# Fitting a helical minibinder to a blue copper domain

How can a small helical protein grip a surface where oily side chains lie among acids and histidines? Covering nonpolar groups is favorable, but covering a charge strips away its water, a cost that a polar partner must repay. That is the problem at this site on a blue (type 1) copper domain-containing protein from a Pseudonocardiales bacterium.

Target sequence, possibly a single domain of the protein: MAADGISTRSMIQRIRPGSAASTSSPAGHQVAVQMTDFHLALSDQPLTPGTYTFAAINAGHDEHAIEIDGPGVSDLRTPGVVQPGQSASLTVTLQPGTYDIYCPVGDHRAMGMEVHFTVNNAGNSAPGSGGATGGY

Starting minibinder, 67 residues: SEYEEILYRMSRRVLRLMKRGDFDRAIRVVEMAMEFFRAVGSEEAEELLRRAERPRRLARERRRRAQ

Predicted starting complex, target first:
Amino acid sequence: MAADGISTRSMIQRIRPGSAASTSSPAGHQVAVQMTDFHLALSDQPLTPGTYTFAAINAGHDEHAIEIDGPGVSDLRTPGVVQPGQSASLTVTLQPGTYDIYCPVGDHRAMGMEVHFTVNNAGNSAPGSGGATGGY
Amino acid sequence: SEYEEILYRMSRRVLRLMKRGDFDRAIRVVEMAMEFFRAVGSEEAEELLRRAERPRRLARERRRRAQ
């Protein structure tokens, strides 16, 4: 397997040519999503509201993608498919509520590529907010 | 790991069998892999056993719909 340490990766634009403001403004919070055949793992589980970039890394043998659904978001997905050894990202503003991240390719969601997580309002921890997550 | 590769090969075989409508064999394939992981009993094997529940459930659902 050419894990690709990819000097030839399409991520070559990681360099910022010509910008004088060297302080990068990353896209808010970063969450790694490791995709395997057939599992998803997030680097961070508890999330507060805000703008998040989900960086999906395909560590599997099949092509994958991620799609997110939840409050304020309907079926937002990475473009196309992510080939083995490659990455793609998805930037989304999260609100309080329950979100679903999954792979929309074929039957991969049903095979196990799905994660639910709950976003809580960080400024006010209402009693039972976490306890009502998942509801039953 | 070698066990993750077994799970992957099992999962691909399950998908192919379901596409052909051979749901009984798809269920048997996943259950055989689960017996193997259960017998190994390591922490990694227990995690892979838990992951195998999803393809088992899917194959059983597809068989039910086809009846």
């Amino acid at each position: 397997m050419a894990a690709d340490g990819i000097s030839t990766r399409s991520m070559i634009q990681r360099i910022r040519p010509g910008s004088a403001a060297s302080t990068s403004s990353p896209a808010g919070h970063q969450v790694a999503v490791q995709m395997t055949d057939f599992h998803l793992a997030l680097s961070d589980q508890p999330l507060t509201p805000g703008t998040y970039t989900f960086a999906a890394i395909n560590a599997g043998h099949d092509e994958h993608a991620i799609e997110i659904d939840g409050p304020g978001v309907s079926d937002l997905r990475t473009p196309g498919v992510v080939q083995p050894g490659q990455s793609a990202s998805l930037t989304v503003t999260l609100q309080p509520g329950t979100y679903d991240i999954y792979c929309p390719v074929g039957d991969h969601r049903a095979m196990g590529m799905e994660v639910h997580f709950t976003v809580n309002n960080a400024g006010n921890s209402a009693p039972g907010s976490g306890g009502a997550t998942g509801g039953y | 790991s070698e066990y993750e590769e077994i799970l992957y090969r099992m999962s691909r075989r399950v998908l192919r069998l379901m596409k052909r409508g051979d749901f009984d064999r798809a269920i048997r394939v996943v259950e055989m892999a689960m017996e193997f992981f259960r017998a190994v009993g390591s922490e990694e094997a227990e995690e892979l056993l838990r992951r195998a529940e999803r393809p088992r459930r899917l194959a059983r659902e597809r068989r039910r719909r086809a009846q």

All structures and changes in binding here come from computation, not measurement. Each variant is made from, and compared with, the best design so far. Substitutions are always in the binder, which meets the target with helices 1 and 3.

## S11->M/L15->V/P55->I

In helix 1, S11 touches target F38, and L15 lies against target F38, D107 and M111. P55, in helix 3, also meets M111. What happens with S11->M/L15->V/P55->I?

Prediction: The variant is far less likely to bind, by the model. It adopts a different pose, with all three new side chains on target M111 and V15 out of reach of D107. Reshaping this cluster may spoil the fit, however hydrophobic the replacements.

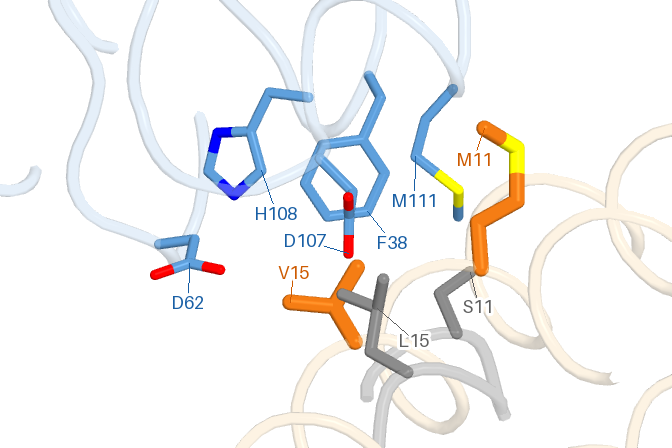
L15->V and S11->M near target F38, D107 and M111, with old side chains gray, new ones orange and target residues blue. Here and below, any dashes link polar atoms that lie close in one sampled model; the text follows the consensus of the predictions, so the two can differ.

## L15->F/R51->S/R62->A

Besides L15, two helix 3 arginines touch the target: R51 rests on its H39, and R62 forms a salt bridge with its D107. How does L15->F/R51->S/R62->A fare?

Prediction: Predicted binding is sharply reduced. No reliable pose emerges, so the ring's effect cannot be separated from the loss of the arginines.

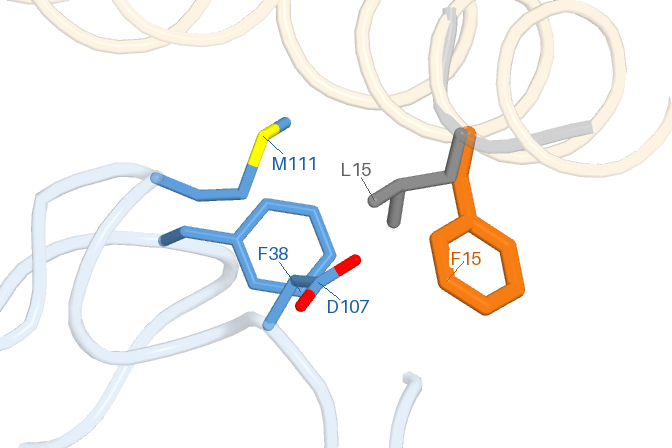
L15->F overlaid on the earlier pose, beside target F38, D107 and M111.

## Y8->F/R54->W

Y8, in helix 1, touches target D37 and H61. R54, in helix 3, hydrogen-bonds to the backbone of target R109 and A110, lies along M111 and G112, and pairs with E114. What does Y8->F/R54->W do?

Prediction: The pair is predicted to be severely damaging. Its placement is uncertain, though tryptophan presumably cannot reproduce arginine's polar bonds and may be too bulky.

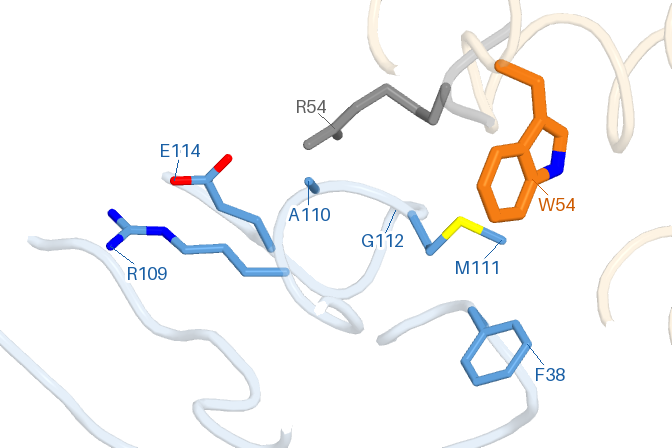
R54->W overlaid on the earlier pose, near target R109, A110 and E114.

## E2->R/R12->K/R60->L

E2 and R60 have no lasting target contact, while R12, in helix 1, forms a salt bridge with target D62. What follows from E2->R/R12->K/R60->L?

Prediction: The variant is predicted to bind far more weakly, with no dependable pose. Lysine may lack arginine's reach and hydrogen-bonding geometry, but the other substitutions could contribute.

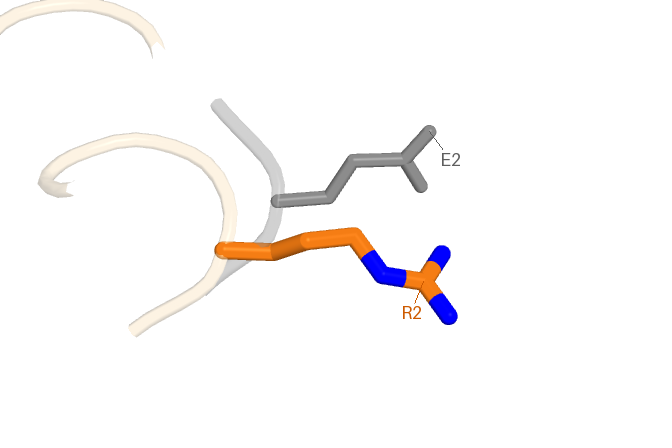
E2->R overlaid on the earlier pose, with no target residue near enough to draw.

## R54->A/R57->A/L58->F

In helix 3, R54 holds its polar network, R57 has no regular target partner, and L58 covers target D107, A110 and M111. What is the effect of R54->A/R57->A/L58->F?

Prediction: Predicted binding is improved, and all three substitutions carry forward. The pose shifts: F58 covers the same patch as leucine, A54 touches only target M111, and binder V14 now reaches M111 too. Binder R62 loses its salt bridge. Better nonpolar packing may outweigh the lost polar bonds, though no substitution is tested alone.

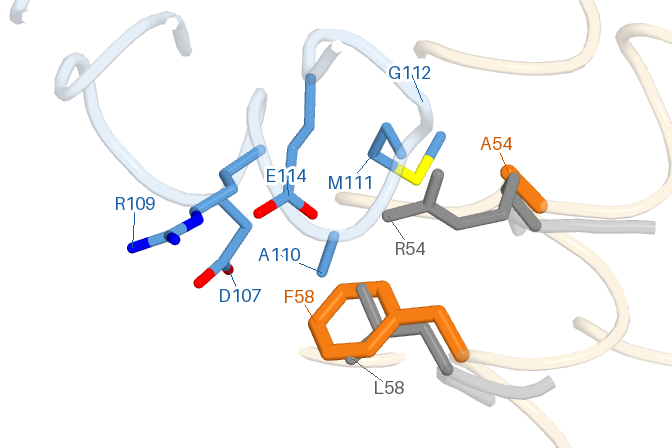
R54->A and L58->F beside target D107, A110, M111 and E114.

## E5->Q/L15->E/R51->K

Binder E5, in helix 1, now hydrogen-bonds to target H61. L15 sits against target F38 and M111, and R51 against H39. How does E5->Q/L15->E/R51->K compare?

Prediction: The set is predicted to be strongly deleterious, and the model cannot place it reliably. A plausible cause is glutamate's charge amid nonpolar side chains and near acidic target D107.

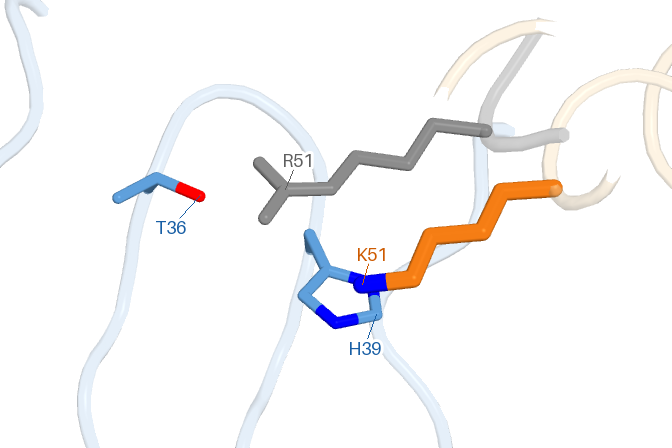
R51->K overlaid on the earlier pose, near target T36 and H39.

## L15->Y/E47->D

L15 still contacts target F38 and M111, while E47, in helix 3, only grazes target H39. What comes of L15->Y/E47->D?

Prediction: This variant is predicted to bind more tightly and becomes the best design so far. Y15 contacts target F38, D107, H108 and M111 and hydrogen-bonds to the D107 backbone. Binder R12 switches its salt bridge from target D62 to D37, and binder Y8 gains a hydrogen bond to H61. D47 has no lasting contact, so the likelier contributor is tyrosine, whose ring and hydroxyl suit a nonpolar patch with a polar edge.

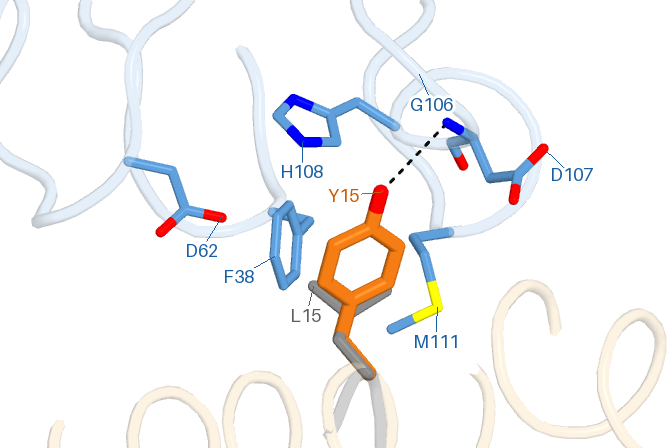
L15->Y near target F38, D107, H108 and M111, with the old binder overlaid on the new pose.

## L7->Y/M32->R/A54->R

Neither L7 in helix 1 nor M32 in helix 2 keeps contact with the target, and A54 only brushes target A110, M111 and G112. What does L7->Y/M32->R/A54->R bring?

Prediction: The combination is predicted to be beneficial and is kept. R54 hydrogen-bonds to the target R109 backbone, lies over G112 and pairs with E114, while Y7 and R32 have no steady partners. Binder Y8 moves from target D37 and H61 to T36. Arginine's earlier removal came with other changes, so its polar bonds may well add something here, although indirect help from Y7 or R32 is possible.

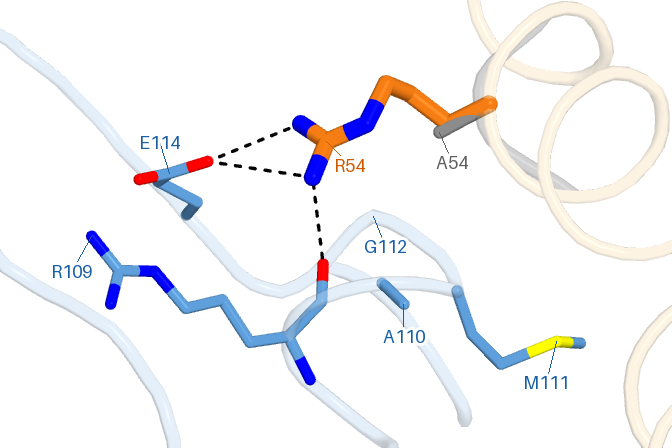
A54->R beside target R109, G112 and E114.

## R12->M/V14->I/R51->K

R12 touches target D37 and H61, forming a salt bridge with D37. V14, also in helix 1, meets target M111, and R51 meets H39. What about R12->M/V14->I/R51->K?

Prediction: Predicted binding is greatly reduced. I14 and K51 keep their predecessors' partners, while M12 lies against target D37 and F38. Covering that acid without a countercharge is a likely cost.

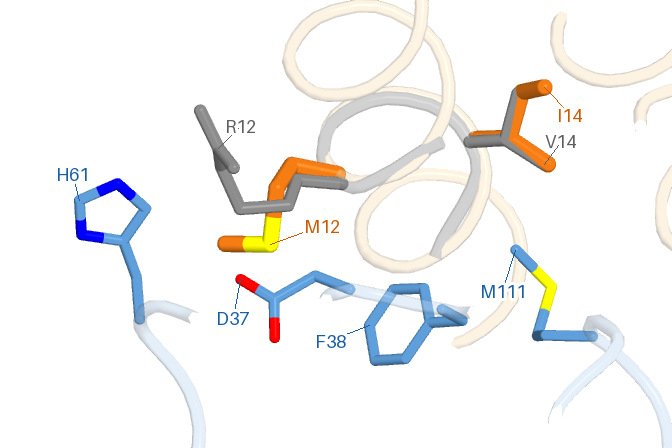
R12->M and V14->I near target D37, F38, H61 and M111.

## S11->D/R12->Y/R54->K

S11 lightly touches target D37, F38 and M111, while R12 and R54 pair with target D37 and E114, respectively. Where does S11->D/R12->Y/R54->K lead?

Prediction: By the model, the variant is much less likely to bind. Without a trustworthy pose, one can only infer that adding an acid near target D37 while removing its positive partner is unfavorable.

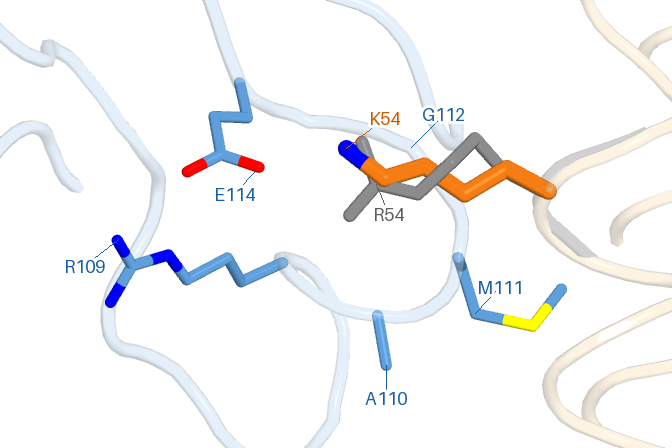
R54->K overlaid on the earlier pose, near target R109, G112 and E114.

## Y8->S/R12->L/Y15->A

Y8 rests on target T36, R12 pairs with D37, and Y15 spans F38, D107, H108 and M111. How does helix 1 respond to Y8->S/R12->L/Y15->A?

Prediction: Much weaker binding is predicted. S8 hydrogen-bonds to target D37, and L12 touches D37, F38, H61 and D62, but A15 reaches only F38. The new contacts apparently cannot replace the salt bridge and tyrosine's coverage.

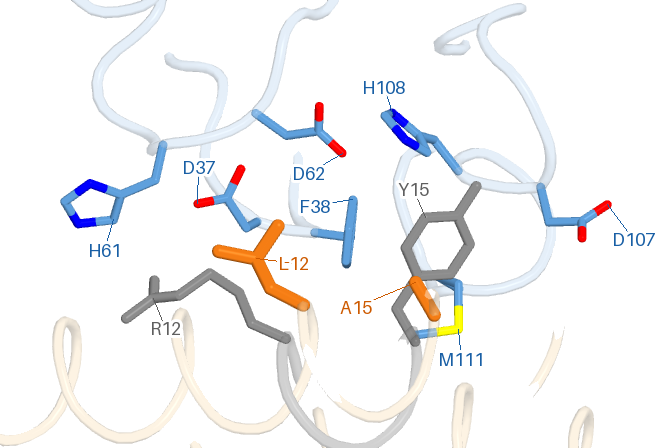
Y15->A and R12->L near target D37, F38, D107 and M111.

## S11->I/R54->S

S11 skims target D37, F38 and M111, and R54 bonds to target R109 and E114. What results from S11->I/R54->S?

Prediction: The pair is predicted to be highly damaging and yields no convincing pose. Branched isoleucine may crowd the interface, and serine is probably too short for arginine's partners.

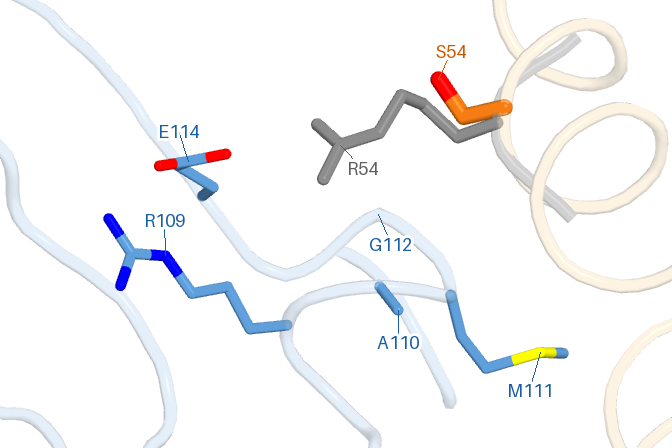
R54->S overlaid on the earlier pose, near target R109, G112 and E114.

## S11->E/R54->W

With S11 still beside target D37 and F38, and R54 still paired with E114, what does S11->E/R54->W do?

Prediction: Again the variant is far less likely to bind, by the model, and its pose is unresolved. Glutamate may be repelled by target D37, while tryptophan offers E114 no countercharge.

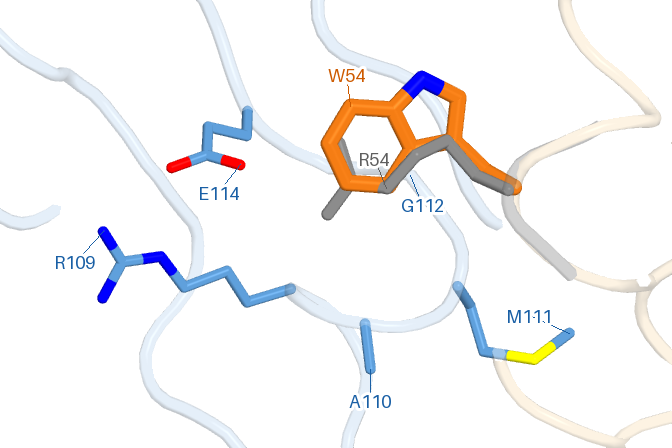
R54->W overlaid on the earlier pose, beside target R109, M111 and E114.

## V14->F/R51->Y/R54->Q

V14 contacts target M111, R51 contacts H39, and R54 links R109, G112 and E114. How does V14->F/R51->Y/R54->Q perform?

Prediction: Predicted binding is markedly reduced. In a shifted pose, F14 keeps target M111, Y51 touches T36 and H39, and Q54 hydrogen-bonds to the G112 backbone. Binder Y7 reaches target D37, but the salt bridges from positions 12 and 54 are gone. The added rings may push the helices out of position.

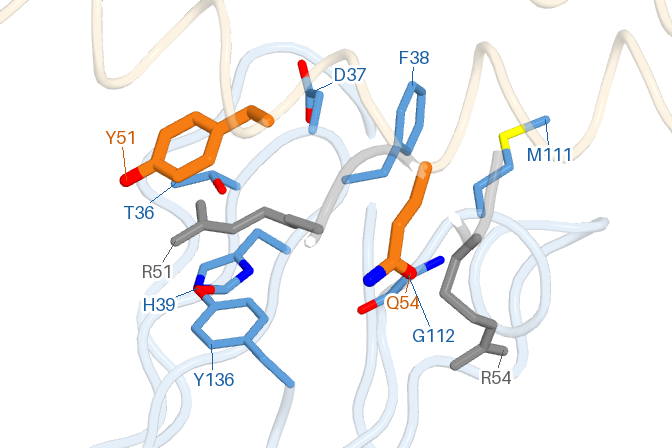
R54->Q and R51->Y near target T36, H39 and G112.

## Y8->K/R12->Y/R51->L

Y8 touches target T36, R12 pairs with D37, and R51 lies along H39. What happens under Y8->K/R12->Y/R51->L?

Prediction: The set is predicted to be very deleterious. K8 only grazes target D37, Y12 lies against D37 and F38, and L51 keeps H39. Binder Y15 trades its hydrogen bond with the target D107 backbone for one with H108. A nearby lysine apparently does not replace the arginine salt bridge.

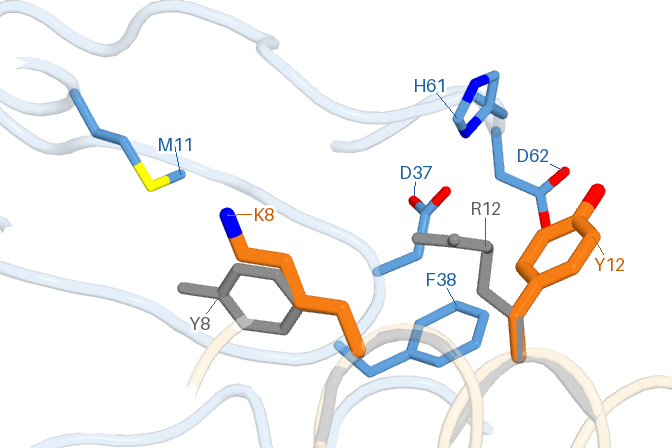
R12->Y and Y8->K near target D37, F38 and H61, with the old binder overlaid on the new pose.

## R12->Y/Y15->E/F58->N

R12 pairs with target D37, while Y15 and F58 both cover target D107 and M111. What is expected of R12->Y/Y15->E/F58->N?

Prediction: The variant is predicted to bind much more weakly, and no pose is credible. Two rings give way to polar groups and a salt bridge is removed, which probably undermines both helices' contacts.

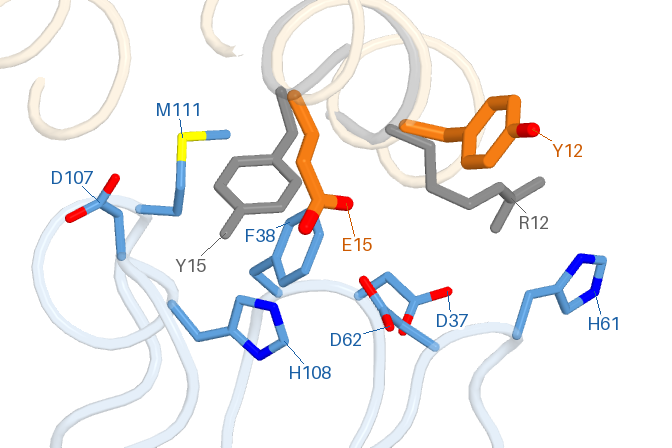
Y15->E and R12->Y overlaid on the earlier pose, near target D37, F38, D107 and M111.

## R12->M/Y15->Q/R54->S

R12 and R54 pair with target D37 and E114, and Y15 bonds to the D107 backbone. How does R12->M/Y15->Q/R54->S compare?

Prediction: The model makes binding far less likely. M12 and S54 only brush the target, and Q15 keeps F38 and M111 but loses D107 and H108. The missing polar anchors offer a likely explanation.

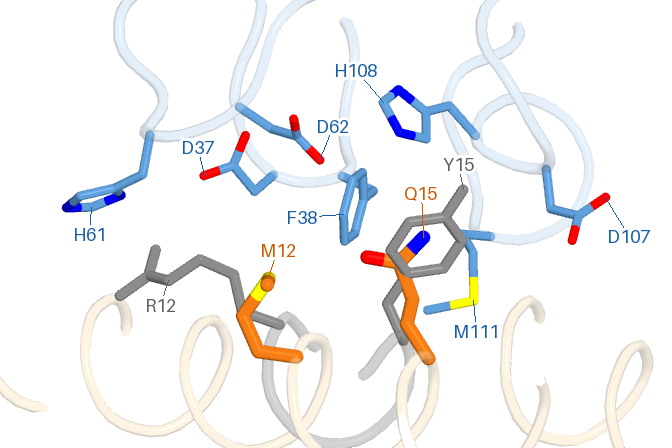
Y15->Q and R12->M near target D37, F38, D107 and H108.

## S11->M/Y15->S/F58->H

S11 makes glancing contact with target D37, F38 and M111. Y15 spans target F38, D107, H108 and M111, and F58 covers D107, A110 and M111. What does S11->M/Y15->S/F58->H give?

Prediction: Predicted binding is reduced, though less drastically than in the other losses. M11 and S15 touch only target F38, while H58 keeps phenylalanine's partners and adds a hydrogen bond to D107. Retaining a ring at 58 and the interface arginines may soften the loss of tyrosine.

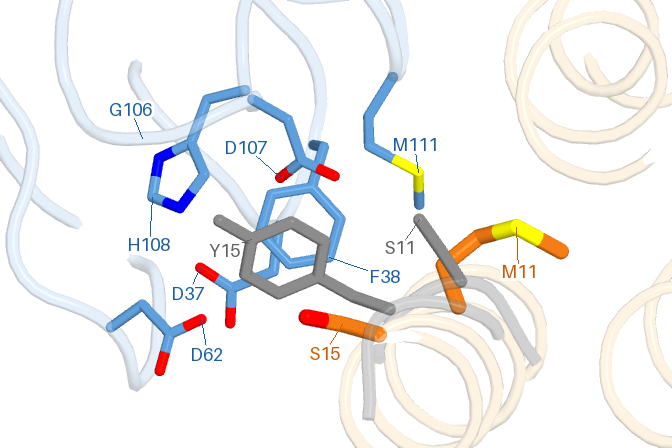
Y15->S and S11->M near target F38, D107, H108 and M111.

## What this target wants from a binder

The best design overall is the L7->Y/M32->R/A54->R variant, which differs from the start by L7->Y/L15->Y/M32->R/E47->D/R57->A/L58->F. It is far more likely to bind than the starting design, by the model, and its interface is predicted with confidence.

Final sequence: SEYEEIYYRMSRRVYRLMKRGDFDRAIRVVERAMEFFRAVGSEEAEDLLRRAERPRAFARERRRRAQ

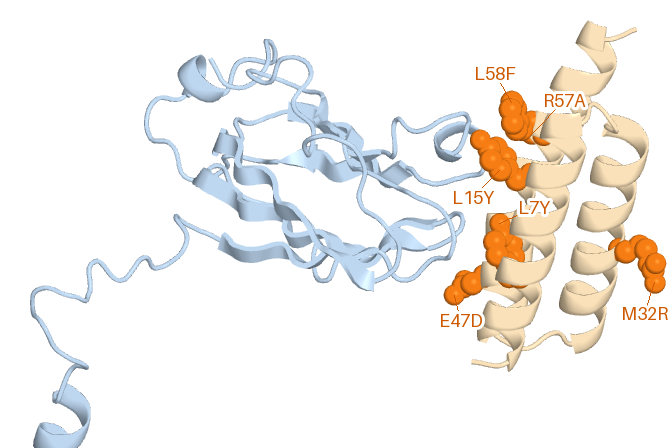
The final complex, with the target pale blue, the binder pale orange and side chains that differ from the start as orange spheres.

The predictions favor a nonpolar center around target F38 and M111. Binder position 15 suits tyrosine, which both covers that patch and bonds to the target D107 backbone. Position 58 suits phenylalanine over target D107, A110 and M111, with binder V14 and P55 completing the enclosure of M111.

At the edges, they favor arginine at 12 for target D37, and arginine at 54 for target E114 and the R109 backbone, although alanine at 54 is compatible with a predicted gain. Binder Y8 and R51 supply contacts with target T36 and H39.

They disfavor replacing R12, enlarging S11, shrinking Y15 or putting acids at 11 or 15. Because every variant combines substitutions, these preferences are inferences. Together they suggest covering the nonpolar patch closely while giving the flanking acids a positive partner.